The target is the MmpS family membrane protein from Streptomyces, and the binder is a nanobody. Residues are numbered sequentially along each chain.

Target sequence: MLDTGDDRADKESAVPTAAVTYEVLGEGTADITYRGDGDDDRADTVKNAELPWKKTVDVPLGTAPVISITLGEKGGEASCTLAVRGKHVQRSTASGAYGRSTCTTELSAPEPSAPTEETG

Starting design, the first working design: EVQLVESGGGVVQPGGSLRLSCVASRIPFRLLAMAWYRQTPGNQRDWLATIIFNVFKEYADSVKGRFTVSRDNAKNTVYLQMNSLRPEDTALYYCRDEINDYWGQGTLVTVSS

A model of the two together, with the target as the first chain:
């Protein structure tokens, strides 16, 4: 009769997201840091990731997907790329010992379906 | 355009501590990947630390455990706390926006008796 159960259904107000595909192209390994699929500030790191490397995550709209590459002491060359909803939007290249490159783009806030388009 | 201004450099004894500040002017600051580098005469700028958002921090092995990067988004400021300073830490220290590739003017740190 009395229901004091755990009420953990608080995810109905999830922020809209866009699918972001991170790729790192090249040979050998690199340290890779990228923004994950949460709405927190957490970034994920893959140390000594074997290249090529690819990951798709859902990134909240109104934020920025971010991936960074750090090359090791031996250097080399690697490129990050971003695709948003399957469309390629940025590429950048890291080279040399401890070379770094960061790829990011801005995800627009969700597009309103009515109010802003009704005015010509 | 972004403007980055470093401050807090100075002369400090070996074993001492110093905190550098970098004030950024541009929105949205919370989305910037902010980094610290240093440069000695005749050498390339060496990466030291990067902070992404409020929590993700990366460090070069040469400063791990001695340097800490942090940020205060309300002040659009990034900090570099440097502890256990050594004479080889003497350098010109730069703040960098790794996303947009902007650099500050640098602030000089001298570690000497």
């Amino acid at each position: 009769m009395l229901d004091t159960g755990d009420d953990r259904a608080d995810k109905e107000s999830a922020v809209p997201t866009a699918a972001v595909t991170y790729e790192v192209l090249g040979e050998g390994t690199a340290d890779i840091t990228y923004r994950g699929d949460g709405d927190d500030d957490r970034a994920d790191t893959v140390k000594n990731a074997e290249l090529p490397w690819k990951k798709t995550v859902d990134v909240p709209l109104g934020t920025a997907p971010v991936i960074s590459i750090t090359l090791g002491e031996k250097g080399g060359e690697a490129s990050c790329t971003l695709a948003v909803r399957g469309k390629h939007v940025q590429r950048s290249t890291a080279s040399g010992a401890y070379g770094r490159s960061t790829c990011t783009t801005e995800l627009s806030a969700p597009e309103p379906s009515a109010p802003t388009e009704e005015t010509g | 355009e972004v403007q980055l201004v470093e401050s807090g450099g100075g002369v400090v004894q070996p074993g001492g501590s110093l905190r550098l500040s970098c004030v950024a002017s541009r929105i949205p600051f919370r989305l910037l990947a902010m980094a610290w580098y240093r440069q000695t005469p005749g050498n390339q700028r060496d990466w030291l630390a990067t902070i992404i958002f409020n929590v993700f921090k990366e460090y070069a092995d040469s400063v791990k455990g001695r340097f800490t990067v942090s940020r205060d988004n309300a002040k659009n400021t990034v900090y570099l706390q440097m502890n256990s300073l050594r004479p080889e830490d003497t350098a010109l220290y730069y703040c960098r926006d790794e996303i947009n590739d902007y650099w500050g003017q640098g602030t000089l740190v001298t570690v000497s008796s």

Every structure here is a computed model, and whether a substitution strengthens, weakens or preserves binding is likewise a computational judgement, not a measurement.

## Mutant 1: Thr50→Trp

The Thr50→Trp mutant's predicted affinity for the target decreases. Thr50 lies in CDR2 of the binder, where it makes only slight contact with the target's Arg100. With Trp there, the model no longer settles on a reliable arrangement, so no new contact can be read from it. A likely reason is size: the large aromatic ring may not fit where the small Thr did. The working design keeps Thr50.

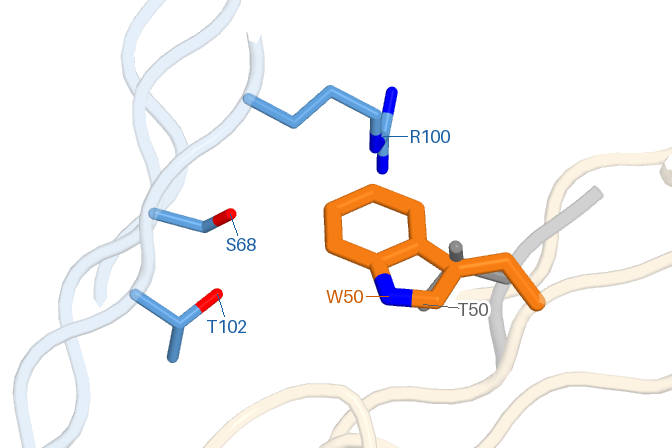
Close-up of Thr50→Trp, with the old side chain in gray, the new one in orange and target residues Ser68, Arg100 and Thr102 in blue. In every panel, a dashed line is a polar contact in that particular model; only those that persist from model to model count as bonds in the text.

## Mutant 2: Ile99→Leu

If Ile99→Leu is introduced into the binder, binding to the target is predicted to weaken. Ile99, in CDR3, packs against the target's Thr104. The Leu version gives no dependable placement. Leu is about as large and as greasy as Ile, so neither a loss of bulk nor a loss of hydrophobicity accounts for the result, and the contacts leave it unexplained. Ile99 stays in the working design.

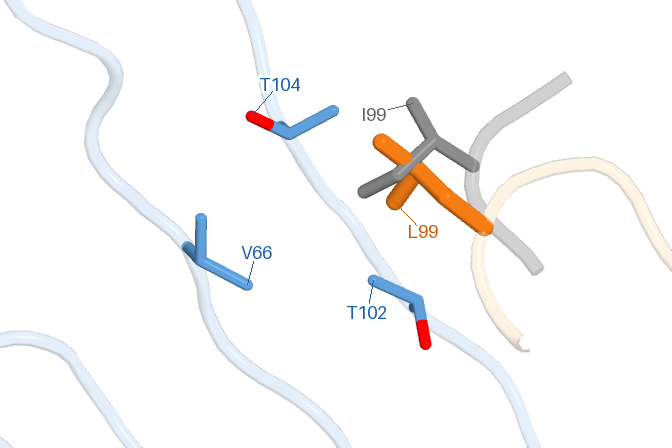
Close-up of Ile99→Leu near target residues Val66, Thr102 and Thr104.

## Mutant 3: Phe53→Ser/Asn54→Asp

For Phe53→Ser/Asn54→Asp, the predicted call is no real change in binding. Both positions are in CDR2. Phe53 packs on the target's Arg35 and Asp41, whereas Ser53 only grazes Arg35. Residue 54 has no steady target contact as either Asn or Asp. Elsewhere, the binder's Arg30 gains a salt bridge with the target's Glu106, and this new charge pair may offset the lost aromatic packing. The pair is not carried forward.

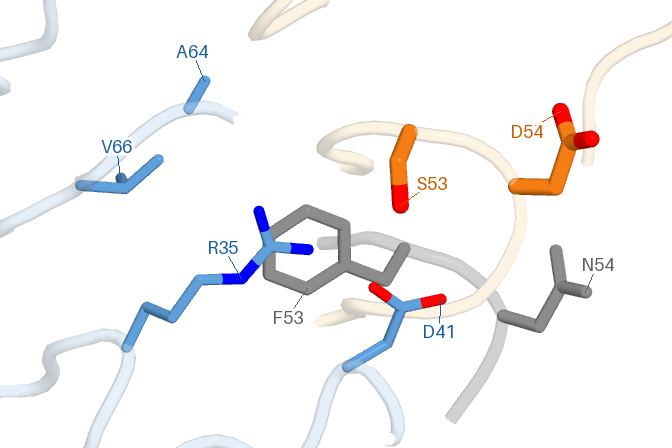
Close-up of Phe53→Ser/Asn54→Asp with target residues Arg35, Asp41, Ala64 and Val66.

## Mutant 4: Thr50→Val

The Thr50→Val mutant probably binds as strongly as the working design, according to the predictions. Val50 keeps the same slight contact with the target's Arg100 that Thr50 has in CDR2. The two side chains are nearly equal in size, which may be why the exchange is tolerated even though Val has no hydroxyl group. With nothing gained, the working design retains Thr50.

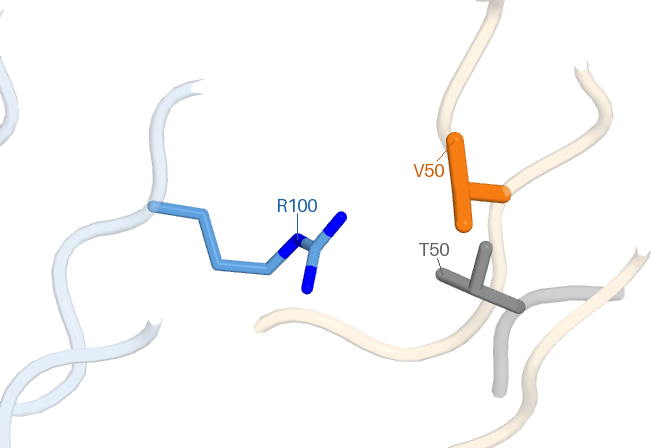
Close-up of Thr50→Val beside target residue Arg100.

## Mutant 5: Leu31→Pro/Val55→Arg

The Leu31→Pro/Val55→Arg mutant behaves in the predictions as a binder equivalent to the working design. Leu31, in CDR1, lightly touches the target's Ala64, and Pro31 loses even that. Val55, in CDR2, packs on the target's Asp41. Arg55 only brushes it, and no salt bridge appears despite the opposite charges. Meanwhile, the binder's Leu32 comes to pack on Thr104 and its Phe56 on Val66. These added hydrophobic contacts may balance the losses. Neither substitution is kept.

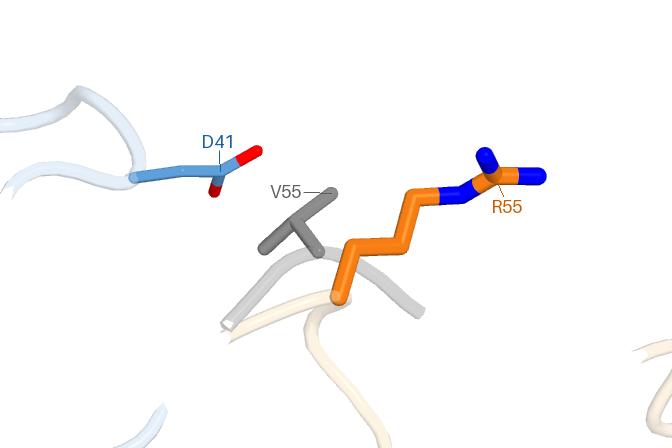
Close-up of Val55→Arg near target residue Asp41, with the old binder laid onto the new pose.

## Mutant 6: Ile52→Ser/Glu98→Trp

The Ile52→Ser/Glu98→Trp mutant's predicted affinity for the target falls sharply. In the working design, Ile52 of CDR2 skims the target's Ser68, while Glu98 of CDR3 forms a salt bridge with the target's Arg100. The model cannot place the double mutant with confidence. Trp carries no charge to pair with Arg100, so losing the acid is a plausible cause, but the two substitutions were never separated. The working design is unchanged.

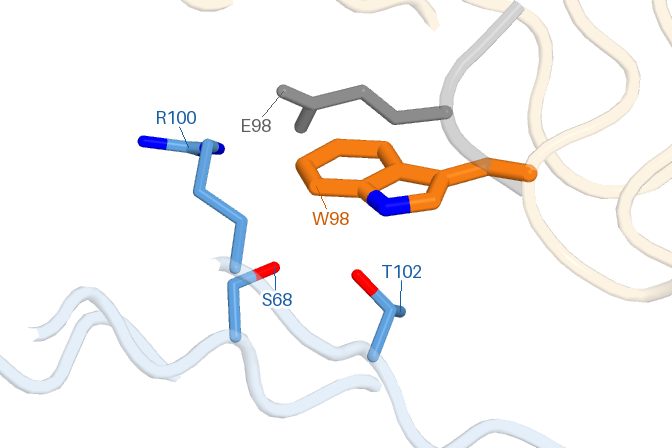
Close-up of Glu98→Trp with target residues Ser68, Arg100 and Thr102.

## Mutant 7: Glu58→Asp/Ile99→Ser

If Glu58→Asp/Ile99→Ser is introduced into the binder, binding to the target is predicted to stay about the same. Glu58, in CDR2, packs on and hydrogen-bonds to the target's Thr33, and pairs with the charge of Arg100. Asp58, with a shorter side chain, holds none of these contacts. In CDR3, Ser99 loses the packing of Ile99 on Thr104. In exchange, the binder's Leu31 packs on the target's Glu106 and its Phe53 on Ala64, which may make up the difference. The working design keeps Glu58 and Ile99.

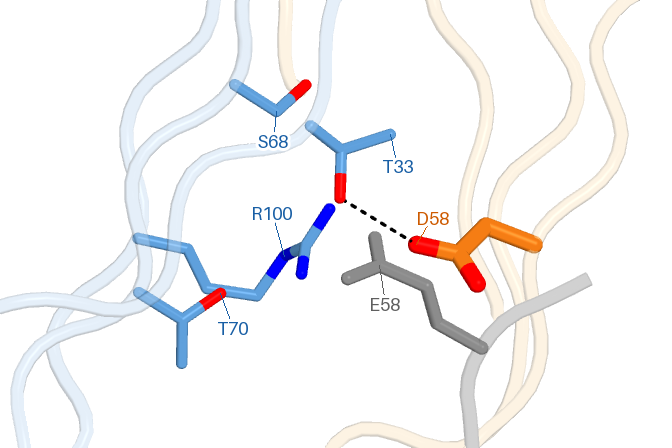
Close-up of Glu58→Asp with target residues Thr33, Ser68, Thr70 and Arg100.

## Mutant 8: Asn54→Asp/Asn100→Tyr

For Asn54→Asp/Asn100→Tyr, the predicted call is enhanced binding. Asn54 (CDR2) and Asn100 (CDR3) both start without steady target contacts. Asp54 still has none, and Tyr100 touches the target's Gln90 only lightly. The larger effect is a shift of the whole pose. The binder's Arg30 now forms a salt bridge with the target's Glu106, and Ile52 packs on Thr102 and Thr104, while Val55 gives up its packing on Asp41. The added charge pairing and packing may explain the gain, though neither substitution can be credited alone. Both enter the working design.

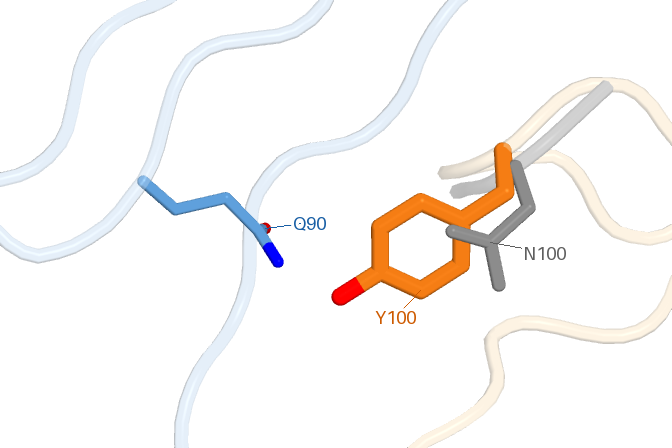
Close-up of Asn100→Tyr near target residue Gln90, with the old binder laid onto the new pose.

## Mutant 9: Glu58→Met/Asp101→Asn

The Glu58→Met/Asp101→Asn mutant probably binds more strongly than the working design, the predictions suggest. Glu58 hydrogen-bonds to and packs on the target's Thr33 and forms a salt bridge with Arg100. Met58 gives up both polar interactions but packs on Thr33 and Ser68. Residue 101, in CDR3, has no steady target contact before or after. Met's long, hydrophobic side chain may suit this surface better than a charged one, but the share owed to Asn101 is unknown. Both substitutions are carried forward.

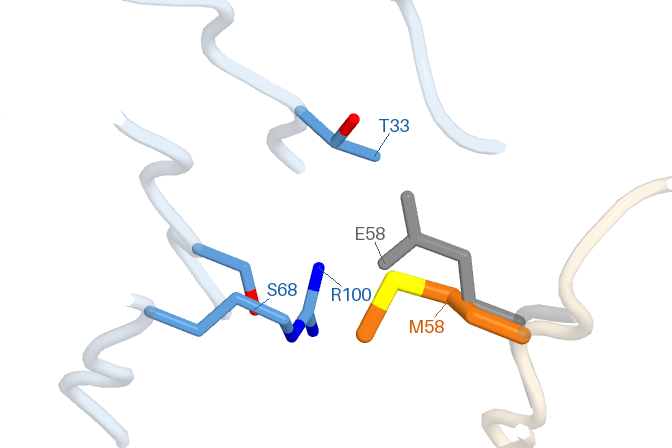
Close-up of Glu58→Met with target residues Thr33, Ser68 and Arg100.

## Mutant 10: Ala33→Lys/Thr50→Trp

The Ala33→Lys/Thr50→Trp mutant behaves in the predictions as a badly compromised binder. Ala33, in CDR1, packs on the target's Thr102, and Thr50 now hydrogen-bonds to the target's Arg100. With both replaced, the model offers no trustworthy placement. Two small side chains have become large ones, so crowding is a reasonable inference. Trp50 was also predicted to weaken binding by itself in the starting design, but how much Lys33 adds is not resolved. The working design stands.

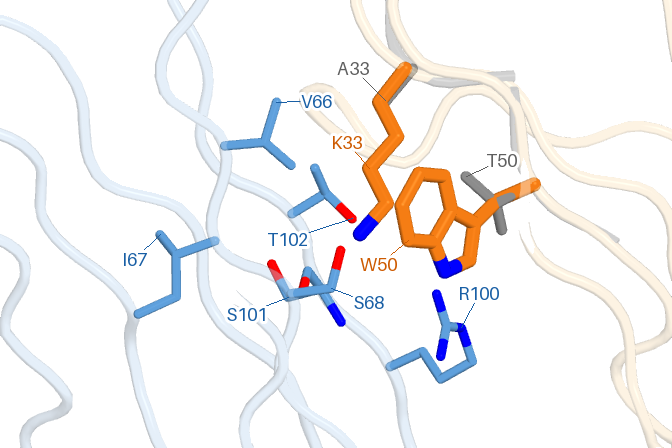
Close-up of Ala33→Lys/Thr50→Trp, laid onto the earlier design's pose, with target residues Val66, Ile67, Ser68, Arg100, Ser101 and Thr102.

## Mutant 11: Met58→Ala

The Met58→Ala mutant's predicted affinity for the target drops by a large margin. Met58 packs on the target's Thr33 and Ser68, and Ala58 has no steady contact with either. The damage spreads: the binder's Ile52 loses its packing on Thr102, while Glu98 loses its packing on Arg100 and a backbone-to-backbone hydrogen bond with Thr102. Ala is probably too short to cover the surface that Met reaches. As a single substitution, this points directly to the value of the Met side chain, and Met58 remains.

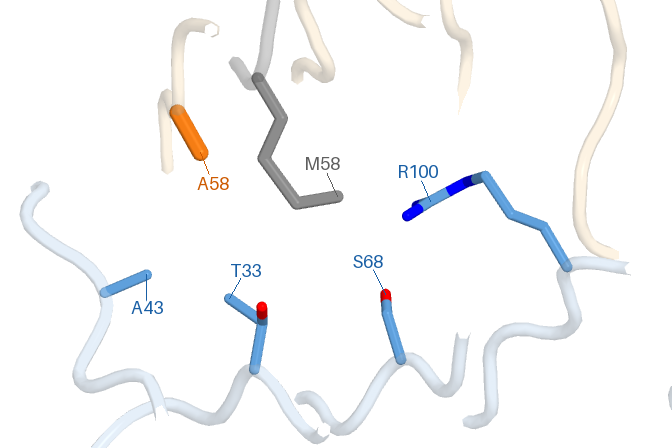
Close-up of Met58→Ala with target residues Thr33, Ala43, Ser68 and Arg100.

## Mutant 12: Pro28→Ser

If Pro28→Ser is introduced into the binder, binding to the target is predicted to stay about the same. Pro28 is in CDR1 and makes no steady contact with the target, and neither does Ser28. A position this remote from the target probably has little direct influence on binding. The working design keeps Pro28.

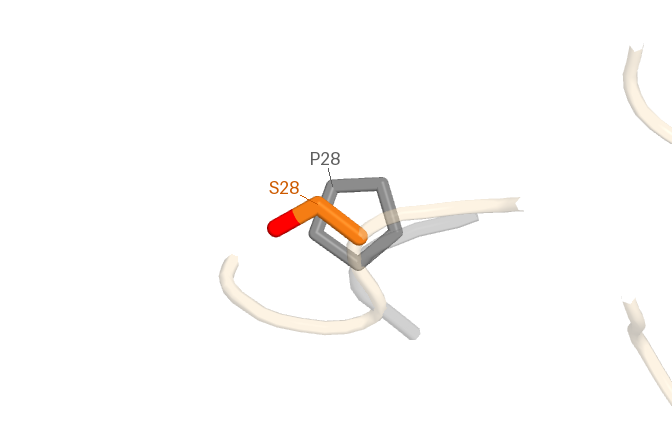
Close-up of Pro28→Ser, with no target residue near enough to be drawn.

## Mutant 13: Met58→Gln/Glu98→Ser

For Met58→Gln/Glu98→Ser, the predicted call is severely reduced binding. Met58 packs on the target's Thr33 and Ser68. Glu98 does more: it packs on and forms a salt bridge with Arg100, and it hydrogen-bonds to Thr102, including backbone to backbone. None of this can be traced in the double mutant, whose modelled placement is unreliable. Gln is polar where Met is hydrophobic, and Ser lacks the charge that pairs with Arg100. Either loss could matter, and the result does not divide the blame. Both original residues stay.

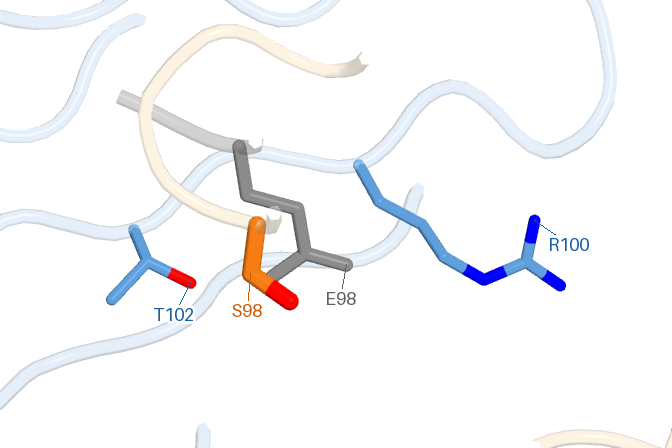
Close-up of Glu98→Ser with target residues Arg100 and Thr102.

## Mutant 14: Phe56→Trp/Arg96→Val

The Phe56→Trp/Arg96→Val mutant probably binds less strongly than the working design, by prediction. In CDR2, Phe56 packs on the target's Ala43 and Val66. Trp56 keeps those contacts, adds packing on Tyr34, and hydrogen-bonds to the backbone of Asp41. In CDR3, the side chain of Arg96 hydrogen-bonds to the backbone of the target's Arg100, which the nonpolar Val96 cannot do. That lost bond may outweigh the gains at Trp56, although the two effects are not isolated. Neither substitution is kept.

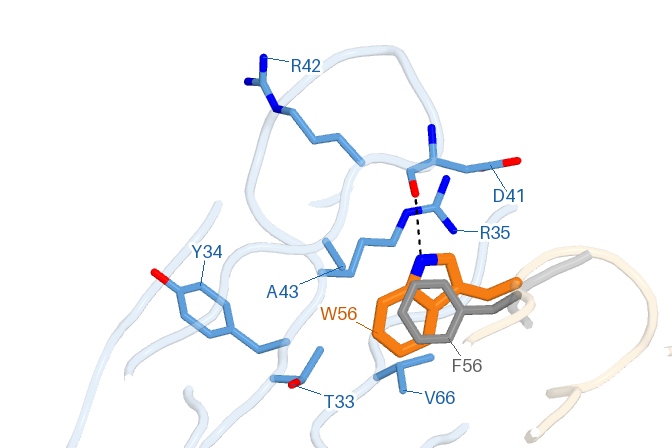
Close-up of Phe56→Trp with target residues Thr33, Tyr34, Arg35, Asp41, Arg42, Ala43 and Val66.

## Mutant 15: Val55→Gly

The Val55→Gly mutant behaves in the predictions as an improved binder. Since the earlier shift in pose, Val55 of CDR2 has had no steady target contact, and Gly55 has none either. The changes appear around it. The binder's Asp54 forms a salt bridge with the target's Arg35 and hydrogen-bonds to the backbone of Ala64, and Gln44, in the framework, packs on Tyr98. Ile52 loses its packing on Thr102. Removing the side chain at 55 may give neighbouring Asp54 more room to engage. Gly55 joins the working design.

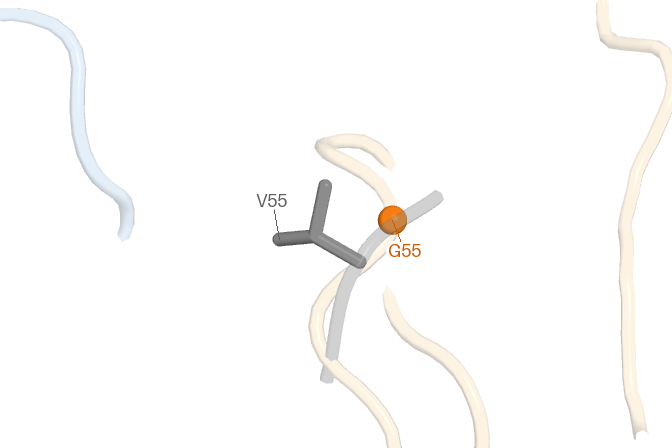
Close-up of Val55→Gly, with no target residue near enough to be drawn.

## Mutant 16: Pro28→Ser, on the updated design

The Pro28→Ser mutant's predicted affinity for the target is maintained. This is the same CDR1 exchange as before, now made alongside Gly55. Again, neither Pro28 nor Ser28 has a steady target contact, which fits the lack of effect. Pro28 is retained.

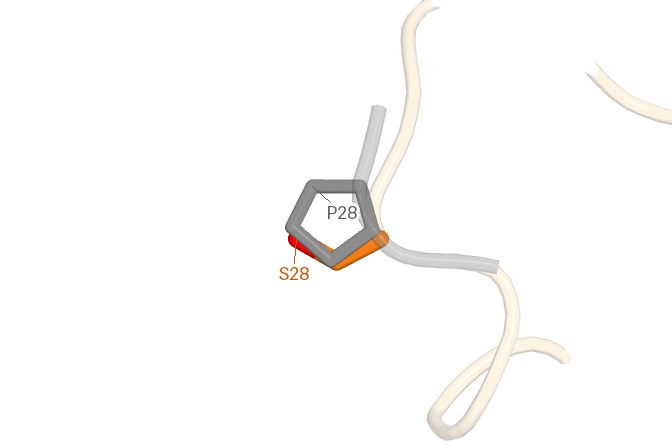
Close-up of Pro28→Ser in the updated design, with no target residue near enough to be drawn.

## Mutant 17: Arg30→Tyr/Ile99→Pro

If Arg30→Tyr/Ile99→Pro is introduced into the binder, binding to the target is predicted to weaken. Arg30, in CDR1, forms a salt bridge with the target's Glu106. Tyr30 still packs on and hydrogen-bonds to Glu106, but without a charge to pair. In CDR3, Pro99 keeps both contacts of Ile99: packing on Gln90 and a backbone hydrogen bond to Ser92. Other contacts vanish, namely Ala33 with Thr102, Thr50 with Arg100 and Phe56 with Val66. Losing the charge pair at Arg30 may contribute, but the substitutions are not separated. The working design is unchanged.

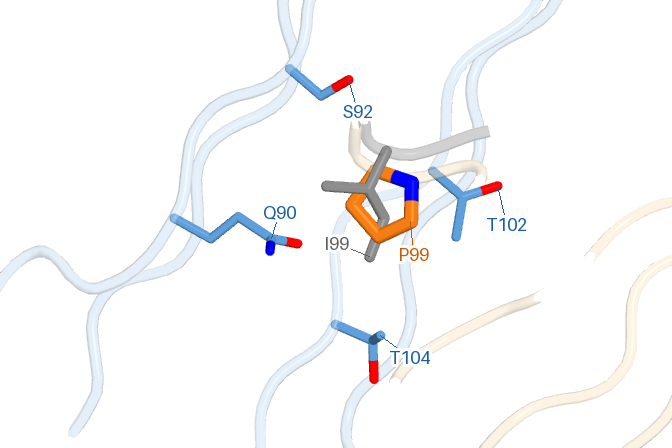
Close-up of Ile99→Pro with target residues Gln90, Ser92, Thr102 and Thr104.

## The overall best design

The best design is the one reached with Val55→Gly. It differs from the start by Asn54→Asp, Val55→Gly, Glu58→Met, Asn100→Tyr and Asp101→Asn, and it is predicted to bind far better than the starting design, with a confidently modelled interface.

Final design: EVQLVESGGGVVQPGGSLRLSCVASRIPFRLLAMAWYRQTPGNQRDWLATIIFDGFKMYADSVKGRFTVSRDNAKNTVYLQMNSLRPEDTALYYCRDEIYNYWGQGTLVTVSS

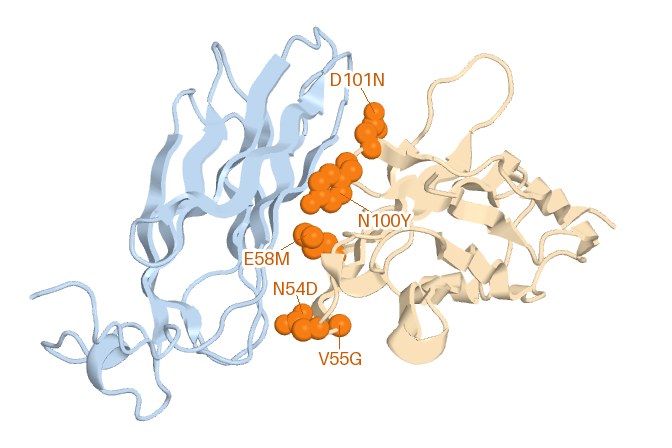
The whole final complex, with the target in pale blue, the binder in pale orange and the side chains that differ from the start as orange spheres.

## What this target wants from a binder

The predictions favor an acidic side chain facing the target's Arg100. Glu98 fills that role, and both mutants that lost it fared far worse, though each carried a second substitution. Arg96 supports the same region by bonding to the backbone of Arg100.

At position 58, a long hydrophobic side chain is favored. Met arrived in an improved pair, and shortening it to Ala alone was predicted to be very costly. Position 50 calls for a small side chain: Val matched Thr, while Trp was unfavorable alone and in combination. Ala33 also sits close to the target, and a large charged residue there is best avoided, with the caution that Lys33 was tried only alongside Trp50.

Opposite charges help at the edges, with Arg30 facing Glu106 and Asp54 facing Arg35. Gly at 55 is favored on its own evidence, apparently through its neighbours. Phe56 supplies broad packing around Ala43 and Val66, and the one attempt to enlarge it, paired with the loss of Arg96, did not help.

Ile99 is best left alone: Leu was unfavorable by itself, Pro was unfavorable in a pair, and Ser was tolerated only in a pair in the starting design. Position 28 appears free to vary, but the predictions offer no gain from changing it to Ser.